# Antibody substitutions against a Marinobacter SOS cell division inhibitor

The site on this SOS cell division inhibitor, from an unclassified Marinobacter, is mostly helical and mixes many acidic side chains with basic and hydrophobic ones. A binder must cover nonpolar surface while compensating the charged groups it strips of water. All structures and binding outcomes here are computer predictions, not measurements.

Target, possibly one domain of the protein: MPLTLEKLDDLNDELRQALVAENWSGFSDLNSLIQPAVEGVMTSLRAGEVSPEAVQERLETLQSLCLEAQGGAERTREEARAALKDIQRNQQATRAYHNVQGGPAG

Starting antibody Fv: VH: EVQLQQSGAELVRPGASVKLSCTTSGFIFDLFQRHWVKQRPEQGLEWIGRLKIKKGEAKYDPKFQGKATITVDTSSNTAYLHLSSLTSEDTAVYYCDGGSLLEGIFYWGPGTSVTVSS VL: DIVMTQSPSSLTVTTGEKVTMTCKSSQSLYDSDFKRNFLTWYQQKPGQSPKLLIYWASNRYSGVPDRFTGSGSGTDFTLSISGVQAEDLAVYYCQNTYKPPYTFGAGTKLELK

Predicted structure:
């Protein structure tokens, strides 16, 4: 297996590790390696060193990882929003206790 | 959260063998490379080798070929370091390590102390 | 094998000083496909396991204070600490993370005067 294809396989494995660990800064850093890794594999493809099928398989895996990361980040953001809503509700309830006990409406 | 747990301290005799264990939790075991690192008292770090668990591919520093073997049991999420023909130079702390932005070490285990004495 | 040479072997400093330590590899750690230097720095405090500090020569790991700066390329790398604090007293190791065997330097020990 050509070195360029091995490097793309290793990058795919590292991206999956970052996803599982929810290491978003690491995933973002690994993203910067995608373009040069794909360029390397495409060079091997043009040189006849790898099959189009092998390249396609790895690119599909890469695409799937990136889409999954995008969805994962959105879910994390939504969880933070839900937590903020709960905090705000409890803060409002606490203020209501203070207002009933003697504060003028501001 | 990635957690690495290592087996307890070992006191062994010269010429014996020892098998150190390292159990991983908090992520998919098969995706990780498992590195082992040796540290002798008041000395630096020595990379022993690593196993790419998914591929079953191992690489060792030539100094440890014939001395160290890394194996895994995926059913228990446990990696092992087997050290053979122990001498006083094998007295050290052995770290089980995981994770890598292309083969660095993100997660260090707590280390297992091995003492080889007569 | 890539030989990693760290200097100095030890430094004694006063809190607040800037320190610089070097790591030199016998071969280039630059990967032309990834366009990155695969040099990693670790910090080991007394009685503790090492911790990842910097990867790819200059990328700080999550939670690492920005007073730690990694730089350099090819065969010559530097770790700098601007305004050393008591908690920074440790041994610092560089590691070749480009090609196996993934060899370490001998370490630079940072001590308080």
């Amino acid at each position: 297996m050509p070195l360029t294809l091995e490097k793309l396989d290793d990058l795919n494995d590292e991206l999956r590790q970052a996803l599982v660990a929810e290491n978003w800064s690491g995933f973002s850093d690994l993203n910067s390696l995608i373009q040069p890794a794909v360029e390397g594999v495409m060079t091997s493809l043009r040189a006849g060193e790898v099959s189009p099928e092998a390249v396609q398989e790895r690119l599909e895996t890469l695409q799937s990882l990136c889409l999954e990361a995008q969805g994962g980040a959105e879910r994390t953001r939504e969880e933070a929003r839900a937590a903020l809503k709960d905090i705000q509700r409890n803060q409002q309830a606490t203020r209501a206790y203070h207002n009933v006990q003697g504060g003028p409406a501001g | 959260e990635v957690q690495l747990q290592q087996s307890g301290a070992e006191l062994v005799r010269p010429g014996a063998s020892v098998k150190l264990s390292c159990t991983t939790s908090g992520f998919i075991f098969d995706l990780f490379q498992r590195h082992w690192v040796k540290q002798r008292p008041e000395q630096g770090l020595e990379w022993i080798g690593r196993l790419k668990i998914k591929k079953g591919e191992a690489k060792y520093d030539p100094k440890f070929q014939g001395k160290a073997t890394i194996t895994v049991d995926t059913s228990s999420n446990t990696a092992y370091l087997h050290l053979s023909s122990l001498t006083s130079e094998d007295t050290a702390v052995y770290y089980c390590d995981g994770g890598s932005l292309l083969e660095g070490i993100f997660y260090w285990g707590p280390g297992t102390s091995v003492t080889v004495s007569s | 094998d890539i030989v990693m040479t760290q200097s100095p072997s030890s430094l004694t400093v006063t809190t607040g000083e800037k320190v610089t330590m070097t790591c030199k590899s016998s071969q280039s750690l630059y990967d032309s496909d990834f366009k990155r230097n695969f040099l990693t720095w670790y910090q080991q405090k007394p009685g503790q396991s090492p911790k990842l500090l910097i990867y790819w020569a200059s990328n700080r790991y999550s939670g690492v204070p920005d007073r730690f700066t990694g730089s350099g390329s090819g065969t010559d790398f530097t770790l700098s600490i601007s305004g050393v604090q008591a908690e920074d007293l440790a041994v610092y190791y560089c590691q070749n993370t480009y090609k196996p065997p993934y060899t370490f330097g001998a370490g630079t020990k940072l001590e308080l005067k």

H: and L: mark the antibody's heavy and light chains, each numbered sequentially. Residues without a prefix belong to the target.

Round 1. With H:F27W and L:F34P, the antibody is predicted to bind more weakly, so the starting design stays. Either ring at H:27, in CDR-H1, rests on Val20. In CDR-L1, L:Phe34 covers Lys7, Leu33 and Ala37, whereas proline reaches only Leu33 and Pro36. Neighboring L:Asp33 trades its salt bridge with Lys7 for a backbone hydrogen bond. The weakened hold around Lys7 may explain the loss.

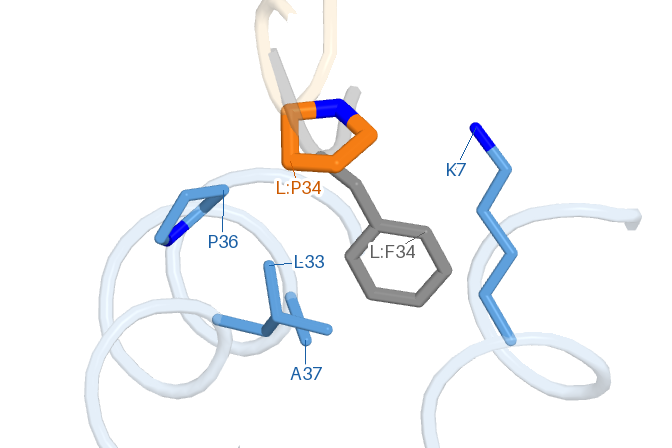
L:F34P near Lys7, Leu33, Pro36 and Ala37, with the old side chain gray, the new one orange and target residues blue. In every panel, a dashed line is a polar contact in that particular model; some don't hold up in repeat predictions, and the text doesn't count them.

Round 2. H:K52R and H:K54F, both in CDR-H2, are predicted to make the antibody bind more tightly and are carried forward. H:Lys52 pairs only with Asp10. Arginine forms salt bridges with Glu6, Asp10 and Asp13, hydrogen-bonds to the Glu6 backbone and lies against Asp9. Its broad guanidinium group plausibly suits carboxylates spread over successive helical turns. H:Phe54 leans on Arg16, where lysine merely grazed Asp13. The pose shifts, pairing H:Arg50 with Glu6 and breaking the CDR-L1 salt bridges to Lys7.

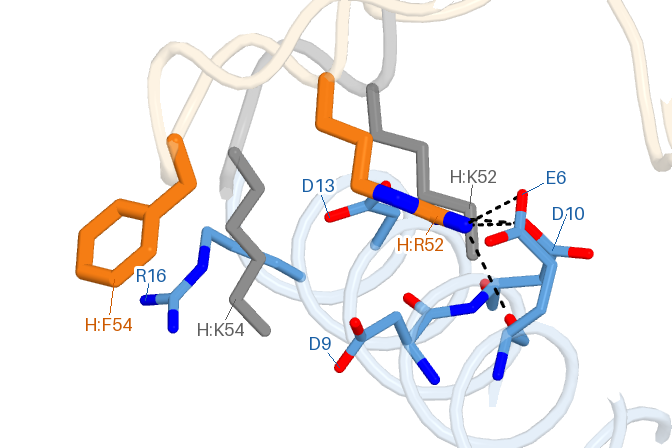
H:K52R and H:K54F near Glu6, Asp9, Asp10, Asp13 and Arg16, with the old binder overlaid on the new pose.

Round 3. L:F34Y with L:P100E is predicted to bind far more weakly than the best design so far and is dropped. Beforehand, L:Phe34 covers Lys7, Leu33, Pro36 and Ala37, and L:Pro100 in CDR-L3 touches Glu6. The variant has no reliable pose, so its contacts are unknown. A hydroxyl might fit the largely nonpolar patch poorly, or the new glutamate might repel Glu6.

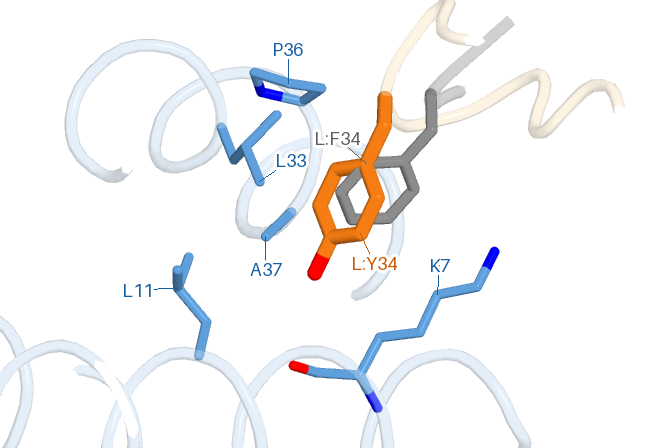
L:F34Y near Lys7, Leu11, Leu33, Pro36 and Ala37.

Round 4. H:F29A and L:F34V give a variant predicted to bind much more weakly, and neither is kept. H:Phe29 only brushes Val20, and alanine makes no lasting contact. Valine at L:34 retains Leu33 but misses Lys7, Pro36 and Ala37. Hydrophobicity without the ring's reach appears insufficient, although H:Phe29 could also support its own loop.

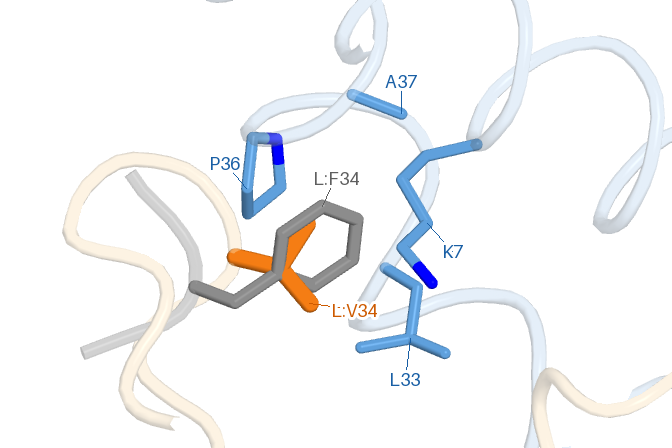
L:F34V near Lys7, Leu33, Pro36 and Ala37.

Round 5. After H:R52N and L:Y102H, the antibody is expected to bind far more weakly, and both are discarded. No dependable pose emerges. Short, neutral asparagine cannot reproduce the salt bridges from H:Arg52 to Glu6, Asp10 and Asp13. That seems the likelier cause, since L:Tyr102 only skims Glu6 and Asp10.

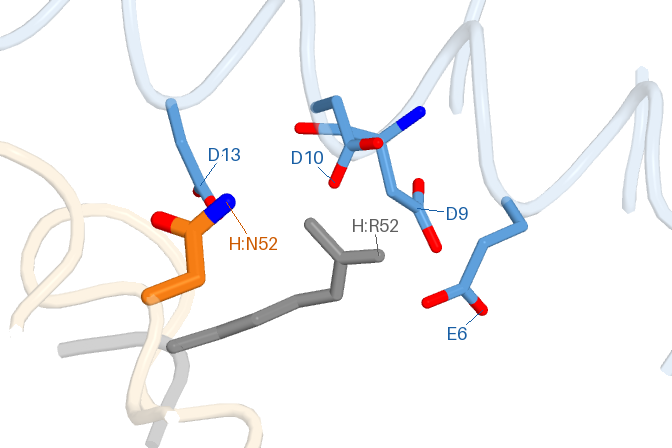
H:R52N near Glu6, Asp9, Asp10 and Asp13, with the variant overlaid on the earlier design's pose.

Round 6. The pair H:F54W and H:L101K is predicted to bind more weakly and is set aside. Tryptophan gives up phenylalanine's packing on Arg16 for a hydrogen bond to Asp13. In CDR-H3, H:Leu101 rests on Asp10 and makes a backbone hydrogen bond with Glu14, while lysine scarcely meets either. H:Leu31 also loses its packing on Gln17. Positive charge near these acids seems not to be enough by itself.

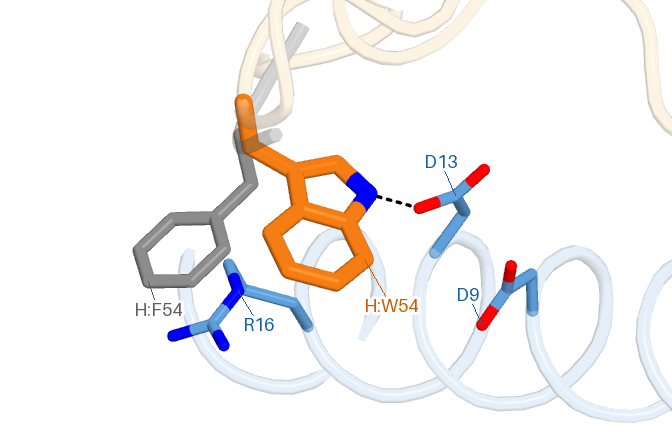
H:F54W near Asp9, Asp13 and Arg16.

Round 7. With H:D30I and L:F38H, the model predicts much weaker binding, so neither is retained. H:Asp30 grazes Gln17 and isoleucine makes no stable contact, while either ring at L:38 only brushes Lys7. Packing is lost between H:Leu31 and Gln17 and between L:Asp33 and Pro36. These small changes do not explain so large a drop.

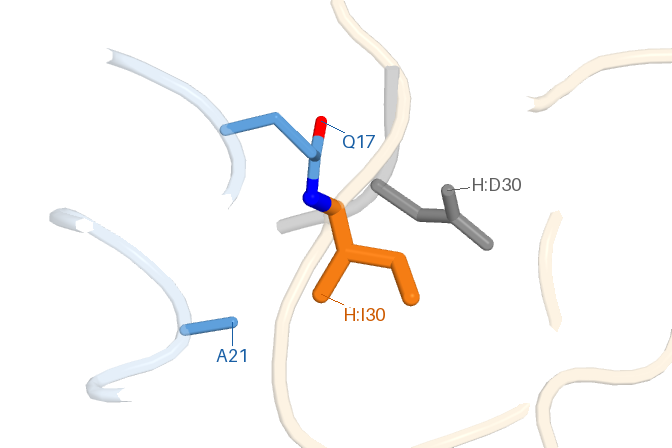
H:D30I near Gln17 and Ala21.

Round 8. H:R52K together with H:F54I is predicted to bind far more weakly and is rejected. Lysine keeps the charge but again pairs only with Asp10, and isoleucine loses Arg16. The pose moves: H:Arg50 loses its salt bridge to Glu6, H:Lys55 switches from Asp9 to Asp13, and L:Asp31 regains Lys7. The result suggests that arginine's shape matters as well as its charge, though the two substitutions cannot be separated.

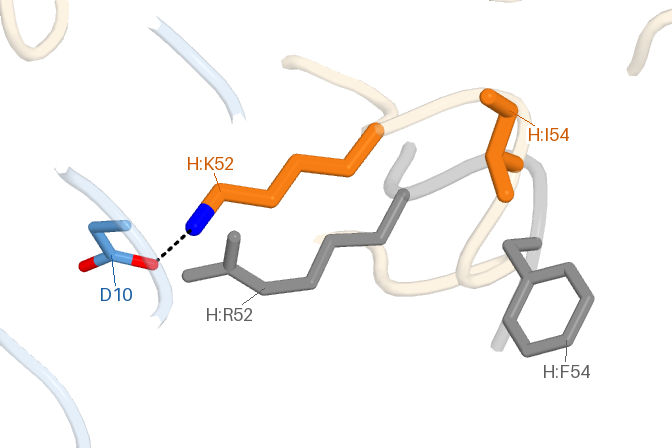
H:R52K and H:F54I with Asp10, the old binder overlaid on the new pose.

Round 9. H:L31I and H:S100R yield a design predicted to bind more tightly, which becomes the best design so far. Isoleucine preserves the backbone hydrogen bond to Gln17 and shifts its packing from Gln17 to Arg16 and Val20, a natural partner for a branched hydrocarbon. In CDR-H3, arginine replaces serine's hydrogen bond to Glu14 with packing against it. No salt bridge appears, but positive charge may still help beside this acidic helix. Either substitution could account for the gain.

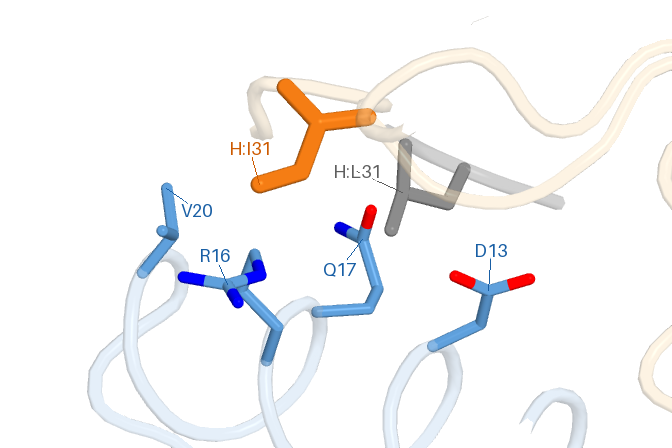
H:L31I near Asp13, Arg16, Gln17 and Val20.

Round 10. Combining L:F34S with L:F38V gives a variant expected to bind much more weakly, and it is dropped. Serine hardly reaches Leu33 and leaves the rest of the L:Phe34 patch, while valine loses the faint contact with Lys7. L:Tyr98 also releases Lys7. L:Asp31 and L:Asp33 recover their salt bridges to that lysine, but these apparently cannot replace the aromatic packing.

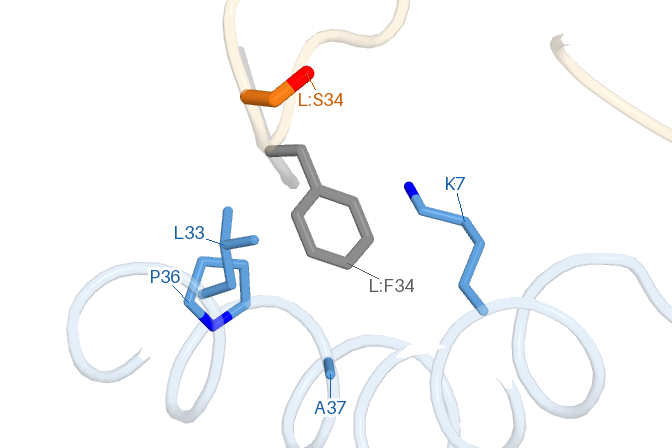
L:F34S near Lys7, Leu33, Pro36 and Ala37.

Round 11. With H:R100F and H:L102R, the Fv is predicted to bind far more weakly, so neither goes forward. Phenylalanine still rests on Glu14, though without a charge. H:Leu102 sits against Asp10, Leu11, Glu14 and Leu33, whereas arginine retains only the backbone hydrogen bond to Glu14. A charged group is probably a poor match for a spot lined partly by leucines, despite the acids nearby.

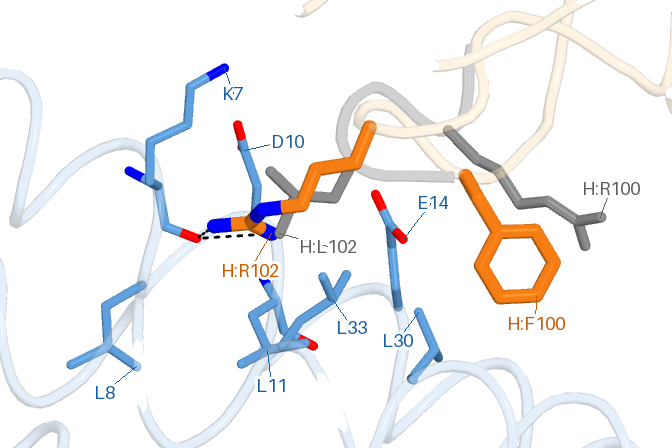
H:L102R and H:R100F near Lys7, Leu8, Asp10, Leu11, Glu14, Leu30 and Leu33.

Round 12. H:F32L and H:F54R are predicted to leave the antibody binding much more weakly and are discarded. In CDR-H1, leucine keeps phenylalanine's contact with Gln17 but loses Glu14. Arginine at H:54 still lies against Arg16, but now brings like charges together. That repulsion is a plausible contributor.

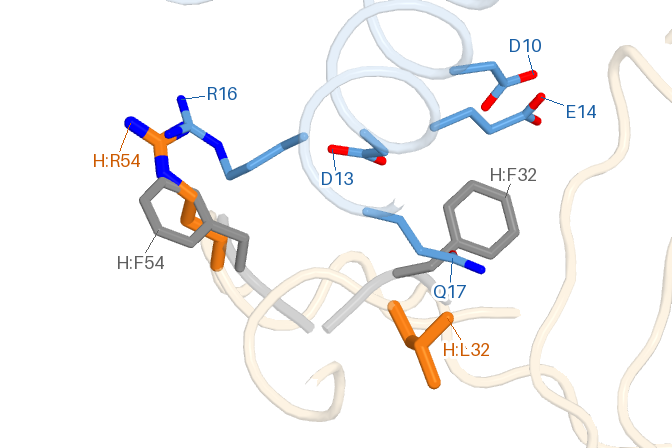
H:F32L and H:F54R near Asp10, Asp13, Glu14, Arg16 and Gln17.

Round 13. The variant carrying H:F54I, H:L102M and L:Y98G is predicted to bind more weakly and is not kept. Isoleucine maintains contact with Arg16 this time, and flexible methionine preserves all the H:Leu102 contacts while adding Lys7. Glycine keeps the backbone hydrogen bond to Lys7 but loses tyrosine's packing on Leu3 and Lys7. Removal of this CDR-L3 ring is the most evident cost, though it is not tested alone.

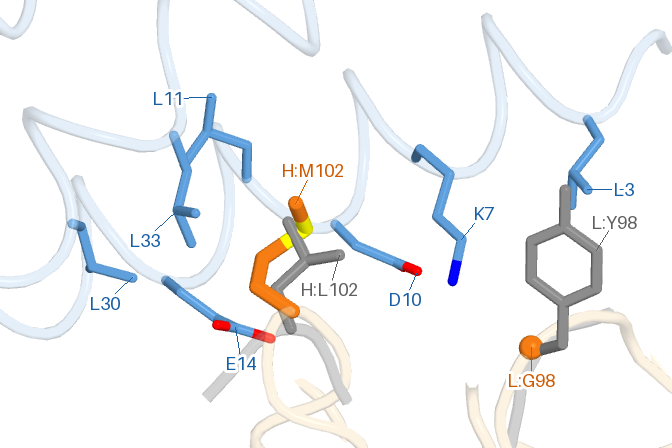
H:L102M and L:Y98G near Leu3, Lys7, Asp10, Leu11, Glu14, Leu30 and Leu33.

Round 14. With H:F29L, H:F32P and L:P100M, the design is predicted to bind more tightly, and all three are carried forward. Proline adds Asp13 to phenylalanine's contacts with Glu14 and Gln17, and may stiffen CDR-H1. Methionine packs against Glu6, which L:Pro100 by now only grazes. H:Phe54 extends its coverage to Gln17 and Val20. These gains seem to outweigh the loss of the H:29 backbone hydrogen bond to Gln17 and of H:Leu102 packing on Asp10.

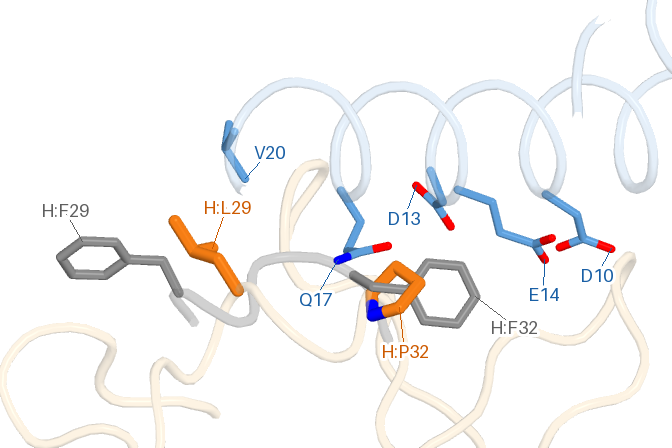
H:F32P and H:F29L near Asp10, Asp13, Glu14, Gln17 and Val20.

Round 15. H:R52T with L:K99R is predicted to bind far more weakly, and both are rejected. Either basic residue at L:99 rests on Leu3. Threonine, however, touches only Asp13 and forfeits all of arginine's salt bridges, while H:Gln33 loses its hydrogen bonds to Asp10 and Asp13. New CDR-H1 contacts with Gln17, Ala21 and Asn23 apparently do not compensate.

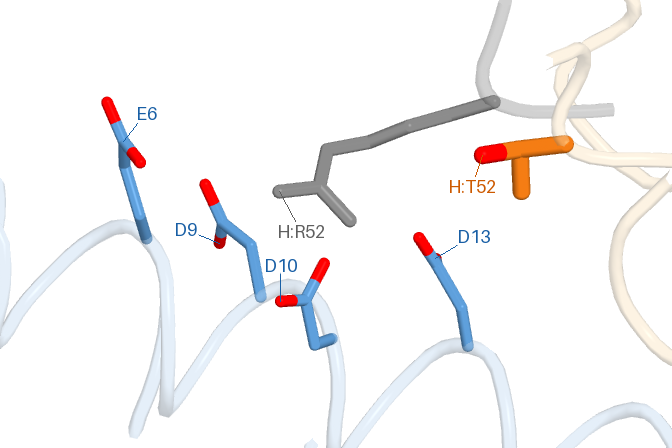
H:R52T near Glu6, Asp9, Asp10 and Asp13.

The best design overall comes from round 14 and carries H:F29L, H:L31I, H:F32P, H:K52R, H:K54F, H:S100R and L:P100M. It has a confidently modelled interface and is predicted to bind far more tightly than the starting antibody.

Final Fv: VH: EVQLQQSGAELVRPGASVKLSCTTSGFILDIPQRHWVKQRPEQGLEWIGRLRIFKGEAKYDPKFQGKATITVDTSSNTAYLHLSSLTSEDTAVYYCDGGRLLEGIFYWGPGTSVTVSS VL: DIVMTQSPSSLTVTTGEKVTMTCKSSQSLYDSDFKRNFLTWYQQKPGQSPKLLIYWASNRYSGVPDRFTGSGSGTDFTLSISGVQAEDLAVYYCQNTYKMPYTFGAGTKLELK

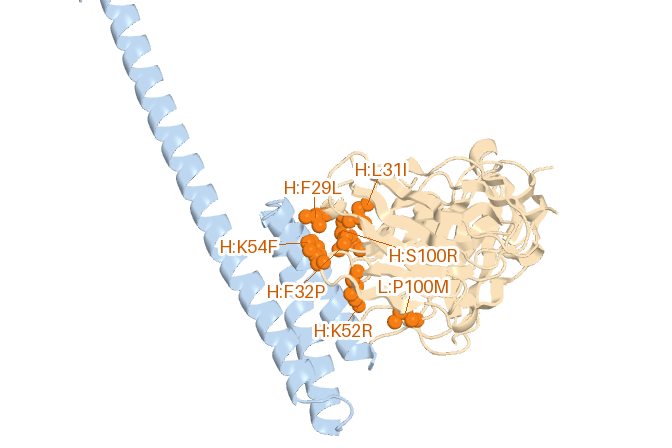
The final complex, with the target pale blue, the binder pale orange and side chains that differ from the start as orange spheres.

Because substitutions were always combined, the preference at each position is an inference. The predictions favor arginine at H:52, spanning Glu6, Asp10 and Asp13, supported by H:Arg50, H:Lys55 and hydrogen bonds from H:Gln33. They favor phenylalanine at H:54 over Arg16, Gln17 and Val20, and at L:34 over Lys7, Leu33, Pro36 and Ala37. They also favor a hydrophobic side chain at H:102 against Leu11 and Leu33, backbone hydrogen bonds from CDR-H3 to Glu14, and tyrosine at L:98 against Leu3 and Lys7. H:Ile31, H:Pro32, H:Arg100 and L:Met100 belong to the favored combinations.

The predictions argue against shortening H:Arg52, shrinking the light-chain aromatics, putting charge against the target's leucines, or placing like charges beside Arg16 or Glu6. On this target, positive charge appears useful where it reaches the acidic cluster, with close nonpolar packing preferred around it.